Substitutions in a minibinder against a Streptosporangiales acyltransferase

The target was 1-acyl-sn-glycerol-3-phosphate acyltransferase from Streptosporangiales.

Target sequence: MNGALLRRYLWRTAFACNGGLRVEGTVPDGPCVVVANHSSHADTAALLAALPARRRPVVAAAADYWFAGPLRSLVCRTLVAGFPVRRGGGGSADLAHAVRLLEGGRIVVVFPEGTRSRDGRVGAFRSGAARVAEKAGVPIQPVTIQGTSEVLPVHGRVRRGQVLVRFNRPVHDLESAHDLIEADIS

Starting binder: NRDRDRDGNGARRRALYRRVKRFMERFERAMLRVAPPDLGPEELEELRRAYRAFMDQVLAIIEAM

All structures and outcomes described here were computed, and none was measured in a laboratory.

The first trial made E45D and A50L in the binder's second helix. Glu45 had no steady target contact, while Ala50 lay against the target's Asn2 and Leu6. Predicted affinity rose, and this variant became the incumbent. Leu50 kept both partners and added the target's Leu5, whereas Asp45 stayed uninvolved. The longer hydrophobic side chain at 50 probably filled space beside the target's leucines.

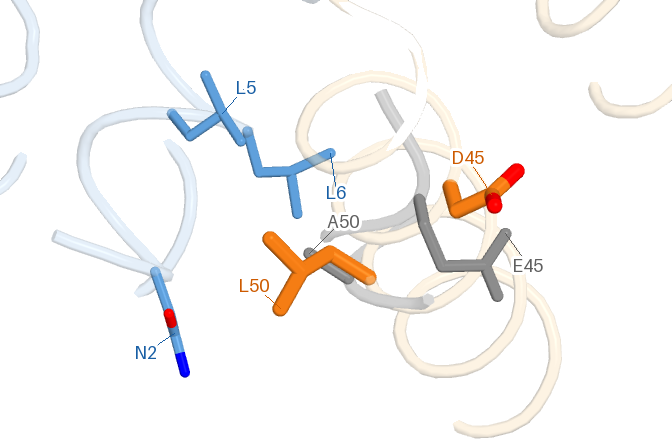
A50L and E45D with target Asn2, Leu5 and Leu6; in close-ups, old side chains are gray, new ones orange and target residues blue. Only one of the repeated predictions is pictured each time, with dashes for its possible hydrogen bonds; some don't hold up in repeat predictions, and the text doesn't count them.

Trial 2 combined A30L, M31S and E46R. In the incumbent, Ala30 grazed the target's Thr13 and Cys17, Met31 rested on its Tyr9 and Thr13, and Glu46 on its Leu5. Predicted binding was greatly reduced, and the binder could not be placed reliably. Losing methionine's hydrophobic reach may have mattered, but the three effects could not be separated.

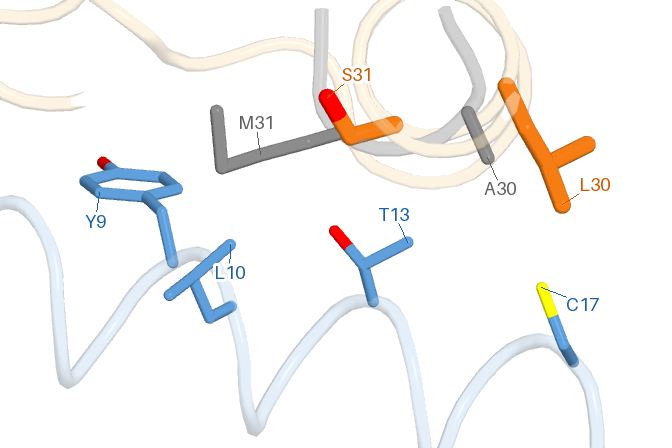
M31S and A30L near target Tyr9, Leu10, Thr13 and Cys17.

Trial 3 paired F27L with I61T. The binder's Phe27 covered target Leu10, Thr13 and Ala14, and its Ile61 met target Pro70, Leu71 and Leu74. The pair was predicted to diminish binding. Leu27 retained only Leu10, and Thr61 lost Leu74. A smaller, more polar threonine seemed a poor match for that nonpolar patch, though either substitution could have contributed.

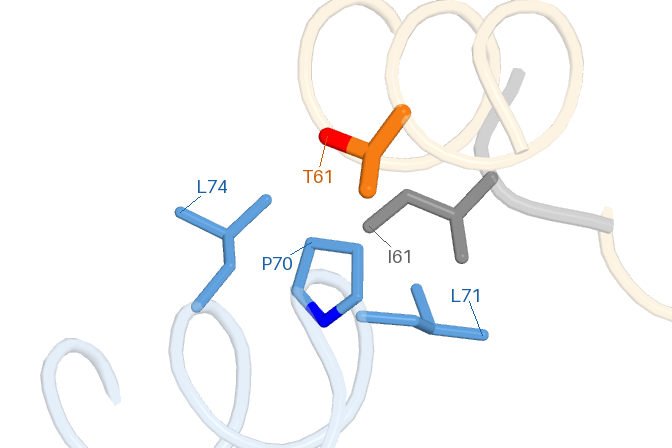
I61T beside target Pro70, Leu71 and Leu74.

In trial 4, F27L came with F54L, replacing the binder's ring on target Leu10, Thr13 and Ala14 and its ring on target Leu6, Leu10 and Thr78. Predicted affinity fell. Leu27 again held only Leu10, and Leu54 no longer reached that residue. Leucine preserved the hydrophobic character but apparently offered too little surface.

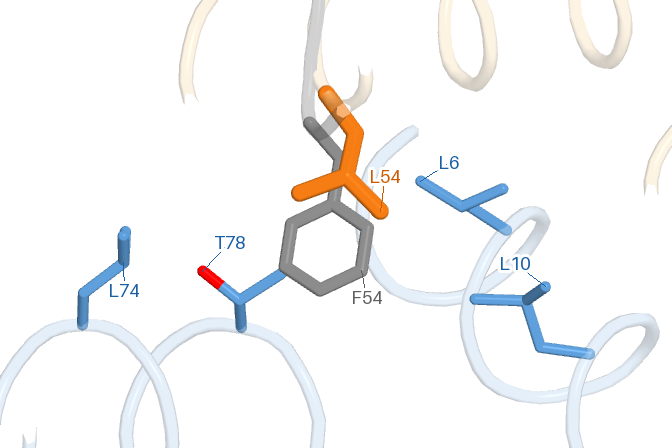
F54L among target Leu6, Leu10, Leu74 and Thr78.

Trial 5 introduced D38N, L50N and Y51L. The binder's Asp38 hydrogen-bonded to target Tyr9, Leu50 contacted target Asn2, Leu5 and Leu6, and Tyr51 leaned on target Leu6 and Leu10. Predicted affinity dropped steeply, leaving no trustworthy model of the complex. A polar amide at 50 and the loss of a ring at 51 could both have weakened the hydrophobic cover over the target's Leu6.

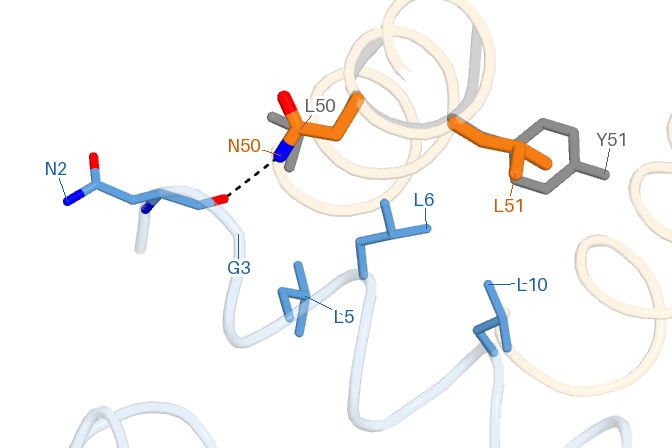
L50N and Y51L near target Asn2, Leu5, Leu6 and Leu10.

Trial 6 made L50A and Q57E, changing the binder's leucine on target Asn2, Leu5 and Leu6 and its glutamine on target Leu74. Predicted binding was reduced. Ala50 touched only Leu6, Glu57 still met Leu74, and the binder's Asp38 lost its hydrogen bond to target Tyr9. Together with the first trial, this pointed to the value of leucine at 50, although the new charge at 57 may also have cost something.

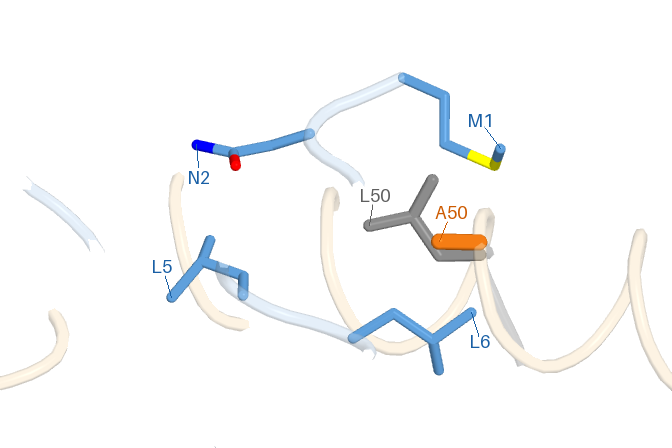
L50A with target Met1, Asn2, Leu5 and Leu6.

Trial 7 brought together L39H, E43D and L47W. The binder's Leu39, in the loop between its helices, touched target Leu5 and Tyr9. Glu43 brushed target Leu5, and Leu47 nestled against target Leu5, Leu6 and Tyr9. The set was predicted to diminish binding severely, and no dependable binding arrangement emerged. Tryptophan may have been too bulky at 47, or histidine too polar at 39.

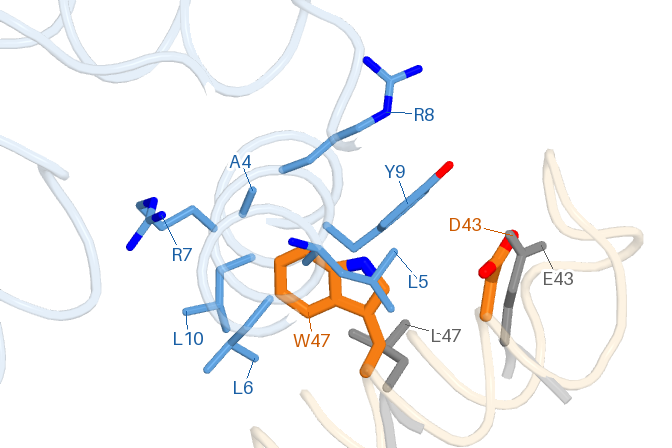
L47W and E43D, overlaid on the incumbent's pose, near target Leu5, Leu6, Arg8 and Tyr9.

Trial 8 tested L47K, Y51F and Q57P. The binder's Leu47 sat on target Leu5, Leu6 and Tyr9, Tyr51 on target Leu6 and Leu10, and Gln57 on target Leu74. Predicted affinity fell sharply, with the binder's placement uncertain. Lysine would put a charge among nonpolar groups, and proline tends to break helices, so the result said little about the milder Y51F.

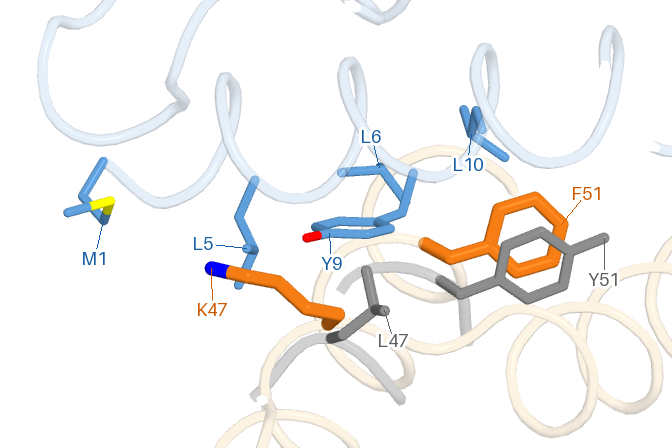
L47K and Y51F, overlaid on the incumbent's pose, near target Leu5, Leu6, Tyr9 and Leu10.

Trial 9 combined F27V, E46R and I61A. The original binder residues contacted, respectively, target Leu10, Thr13 and Ala14; target Leu5; and target Pro70, Leu71 and Leu74. A large fall in predicted affinity followed. Arg46 still rested on Leu5, but Val27 only skimmed Leu10, and Ala61 hardly reached Leu71 and Leu74. Shortening both hydrophobic side chains was the likeliest cause.

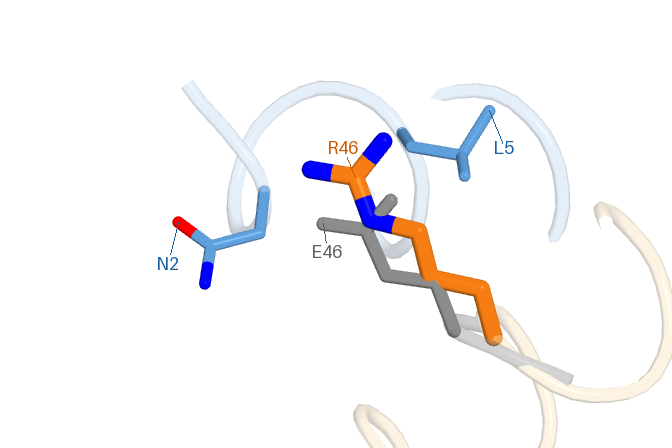
E46R beside target Asn2 and Leu5.

Trial 10 made E46N and F54V, where the binder's Glu46 had touched target Leu5 and Phe54 had spanned target Leu6, Leu10 and Thr78. Predicted binding was much reduced, and the complex could not be modelled with confidence. Valine is short and a relatively poor helix former, which made it a plausible cause, though E46N could not be excluded.

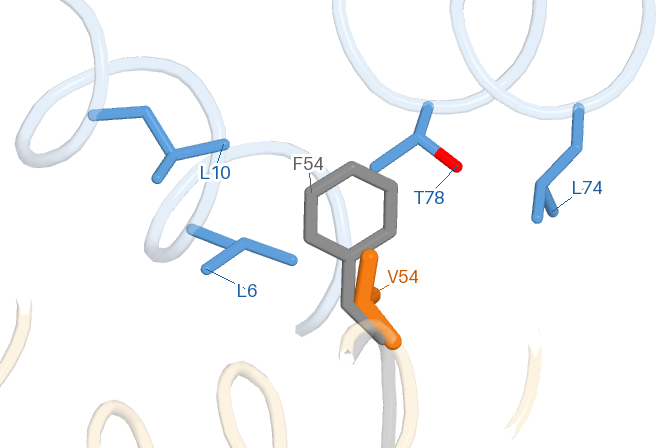
F54V, overlaid on the incumbent's pose, with target Leu6, Leu10, Leu74 and Thr78.

Trial 11 paired A30Y with D38E. The binder's Ala30 lightly touched target Thr13 and Cys17, and Asp38 made its hydrogen bond to target Tyr9. Predicted affinity fell. Tyr30 pressed against Thr13 and Cys17, and Glu38 kept the hydrogen bond, but the binder's Ala35 lost target Tyr9 and its Leu39 lost target Leu5. The added ring may have nudged the first helix and loop out of place.

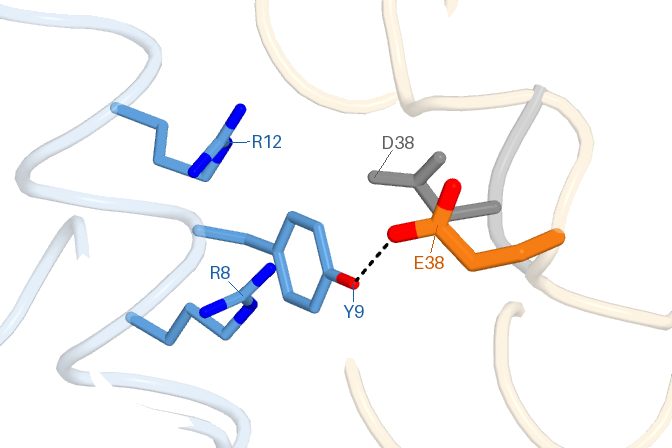
D38E near target Arg8, Tyr9 and Arg12.

Trial 12 introduced V34S and F54V. The binder's Val34 grazed target Arg12, Thr13 and Ala16, while Phe54 lay across target Leu6, Leu10 and Thr78. These substitutions were predicted to diminish binding greatly. Ser34 only brushed Thr13, Val54 only brushed Leu6, and the binder's Leu39 and Leu50 both came away from target Leu5. With valine at 54 again accompanying a large loss, that site appeared to need bulk.

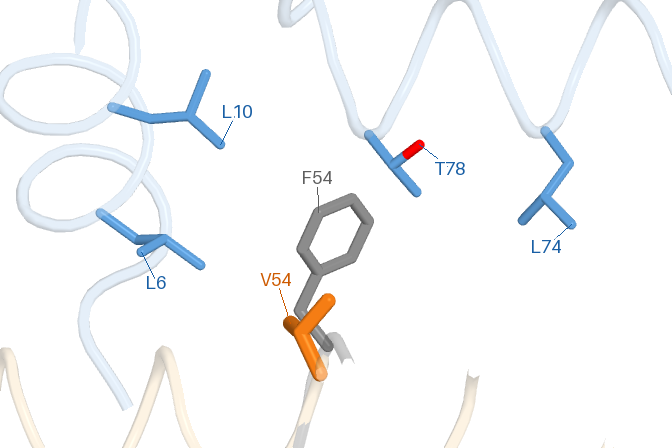
F54V among target Leu6, Leu10, Leu74 and Thr78.

Trial 13 tested A30D and L47Y, replacing the binder's alanine near target Thr13 and Cys17 and its leucine on target Leu5, Leu6 and Tyr9. Predicted affinity fell a long way. Asp30 contacted Cys17, while Tyr47 traded Leu5 for target Leu10 and hydrogen-bonded to Thr13 and the backbone of Tyr9 and Leu10. Meanwhile, the binder's Met31 and Ala35 lost Tyr9, and its Leu39 lost Leu5. The new hydrogen bonds apparently could not offset the disturbed packing or a charge at 30.

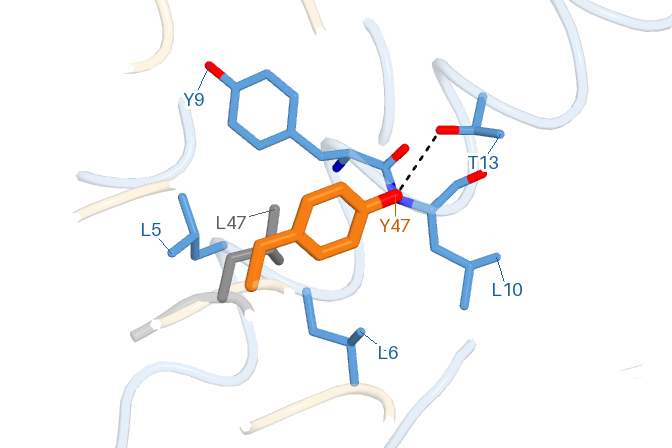
L47Y with target Leu5, Leu6, Tyr9, Leu10 and Thr13.

Trial 14 made P36A, D38E and F54W. The binder's Pro36 had no steady target contact, Asp38 hydrogen-bonded to target Tyr9, and Phe54 covered target Leu6, Leu10 and Thr78. Predicted binding was improved, and this variant became the incumbent. Trp54 kept those partners, added target Leu74 and hydrogen-bonded to Thr78, as its larger ring and NH group allow. Glu38 kept its hydrogen bond, lay against Tyr9 and formed salt bridges with target Arg8 and Arg12. Those bridges were absent in trial 11, so they probably depended on the surrounding residues. Ala36 made no steady contact, and no single substitution could be given the credit.

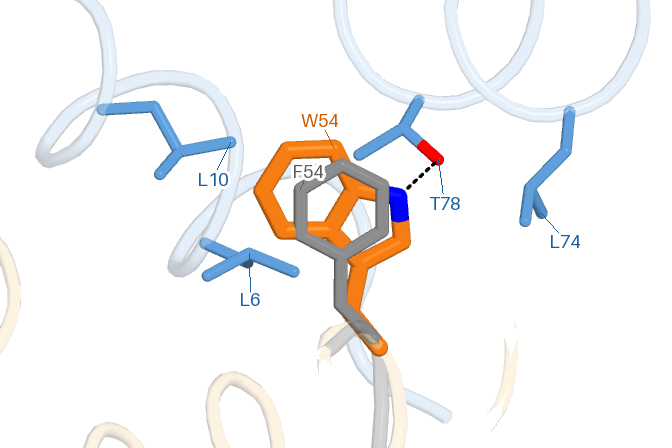
F54W among target Leu6, Leu10, Leu74 and Thr78.

Trial 15 combined L39A, L50T and I61M. In the new incumbent, Leu39 touched target Leu5 and Tyr9, Leu50 touched target Met1, Asn2, Leu5 and Leu6, and Ile61 touched target Pro70, Leu71 and Leu74. Predicted binding was heavily reduced, with no reliable placement of the binder. Trimming both leucines around the target's Leu5 was a plausible cause, and methionine's effect at 61 remained unknown.

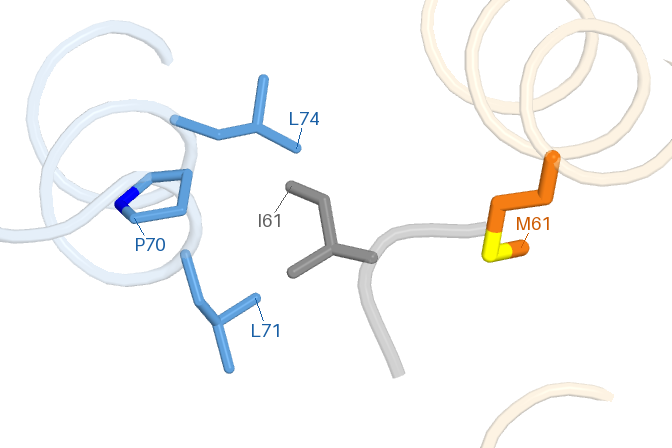
I61M, overlaid on the incumbent's pose, near target Pro70, Leu71 and Leu74.

Trial 16 paired F27L with D56A. The binder's Phe27 now rested on target Leu10 and Thr13, and Asp56 had no steady target contact. Predicted binding was essentially unchanged, and the incumbent stayed. Leu27 held only Leu10, the binder's Met31 shifted from Thr13 to Leu10, and Ala56 remained uninvolved. Leucine thus seemed tolerable at 27, suggesting that I61T and F54L drove the losses in trials 3 and 4, although those had a different background.

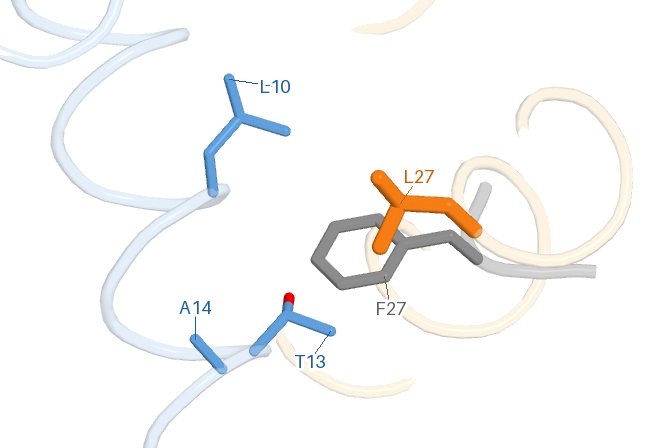
F27L beside target Leu10, Thr13 and Ala14.

The best design overall came from trial 14 and carried P36A, D38E, E45D, A50L and F54W. Its interface was modelled with confidence, and its predicted binding was greatly improved over the start.

Final binder: NRDRDRDGNGARRRALYRRVKRFMERFERAMLRVAAPELGPEELDELRRLYRAWMDQVLAIIEAM

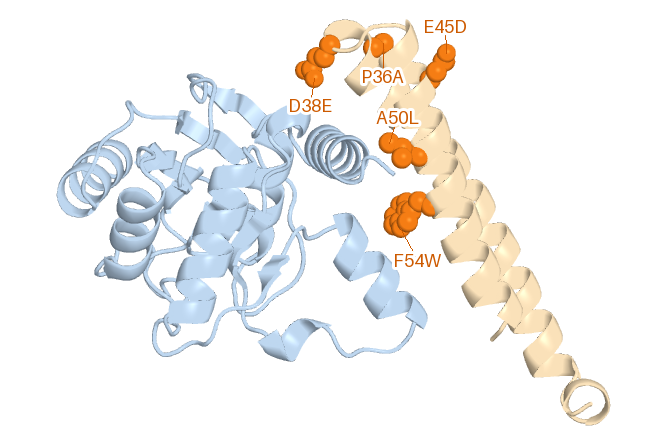
The final complex, with the target pale blue, the binder pale orange and side chains that differ from the start as orange spheres.

Taken together, the predictions favored hydrophobic cover over the target's Leu5, Leu6, Tyr9 and Leu10, extending to its Pro70, Leu71, Leu74 and Thr78. On the binder, that meant leucines at 39, 47 and 50, a large aromatic at 54, preferably tryptophan, and isoleucine at 61. Met31 and Tyr51 were best retained, and position 27 accepted phenylalanine or leucine. Glutamate at 38 suited the target's Arg8, Tyr9 and Arg12 in the final setting.

The predictions disfavored small or polar replacements at the hydrophobic positions, bulky rings or charge at 47, anything tried in place of alanine at 30, and proline within the second helix. Because substitutions always came in groups, these preferences remained inferences, firmest for the repeated patterns at 50 and 54.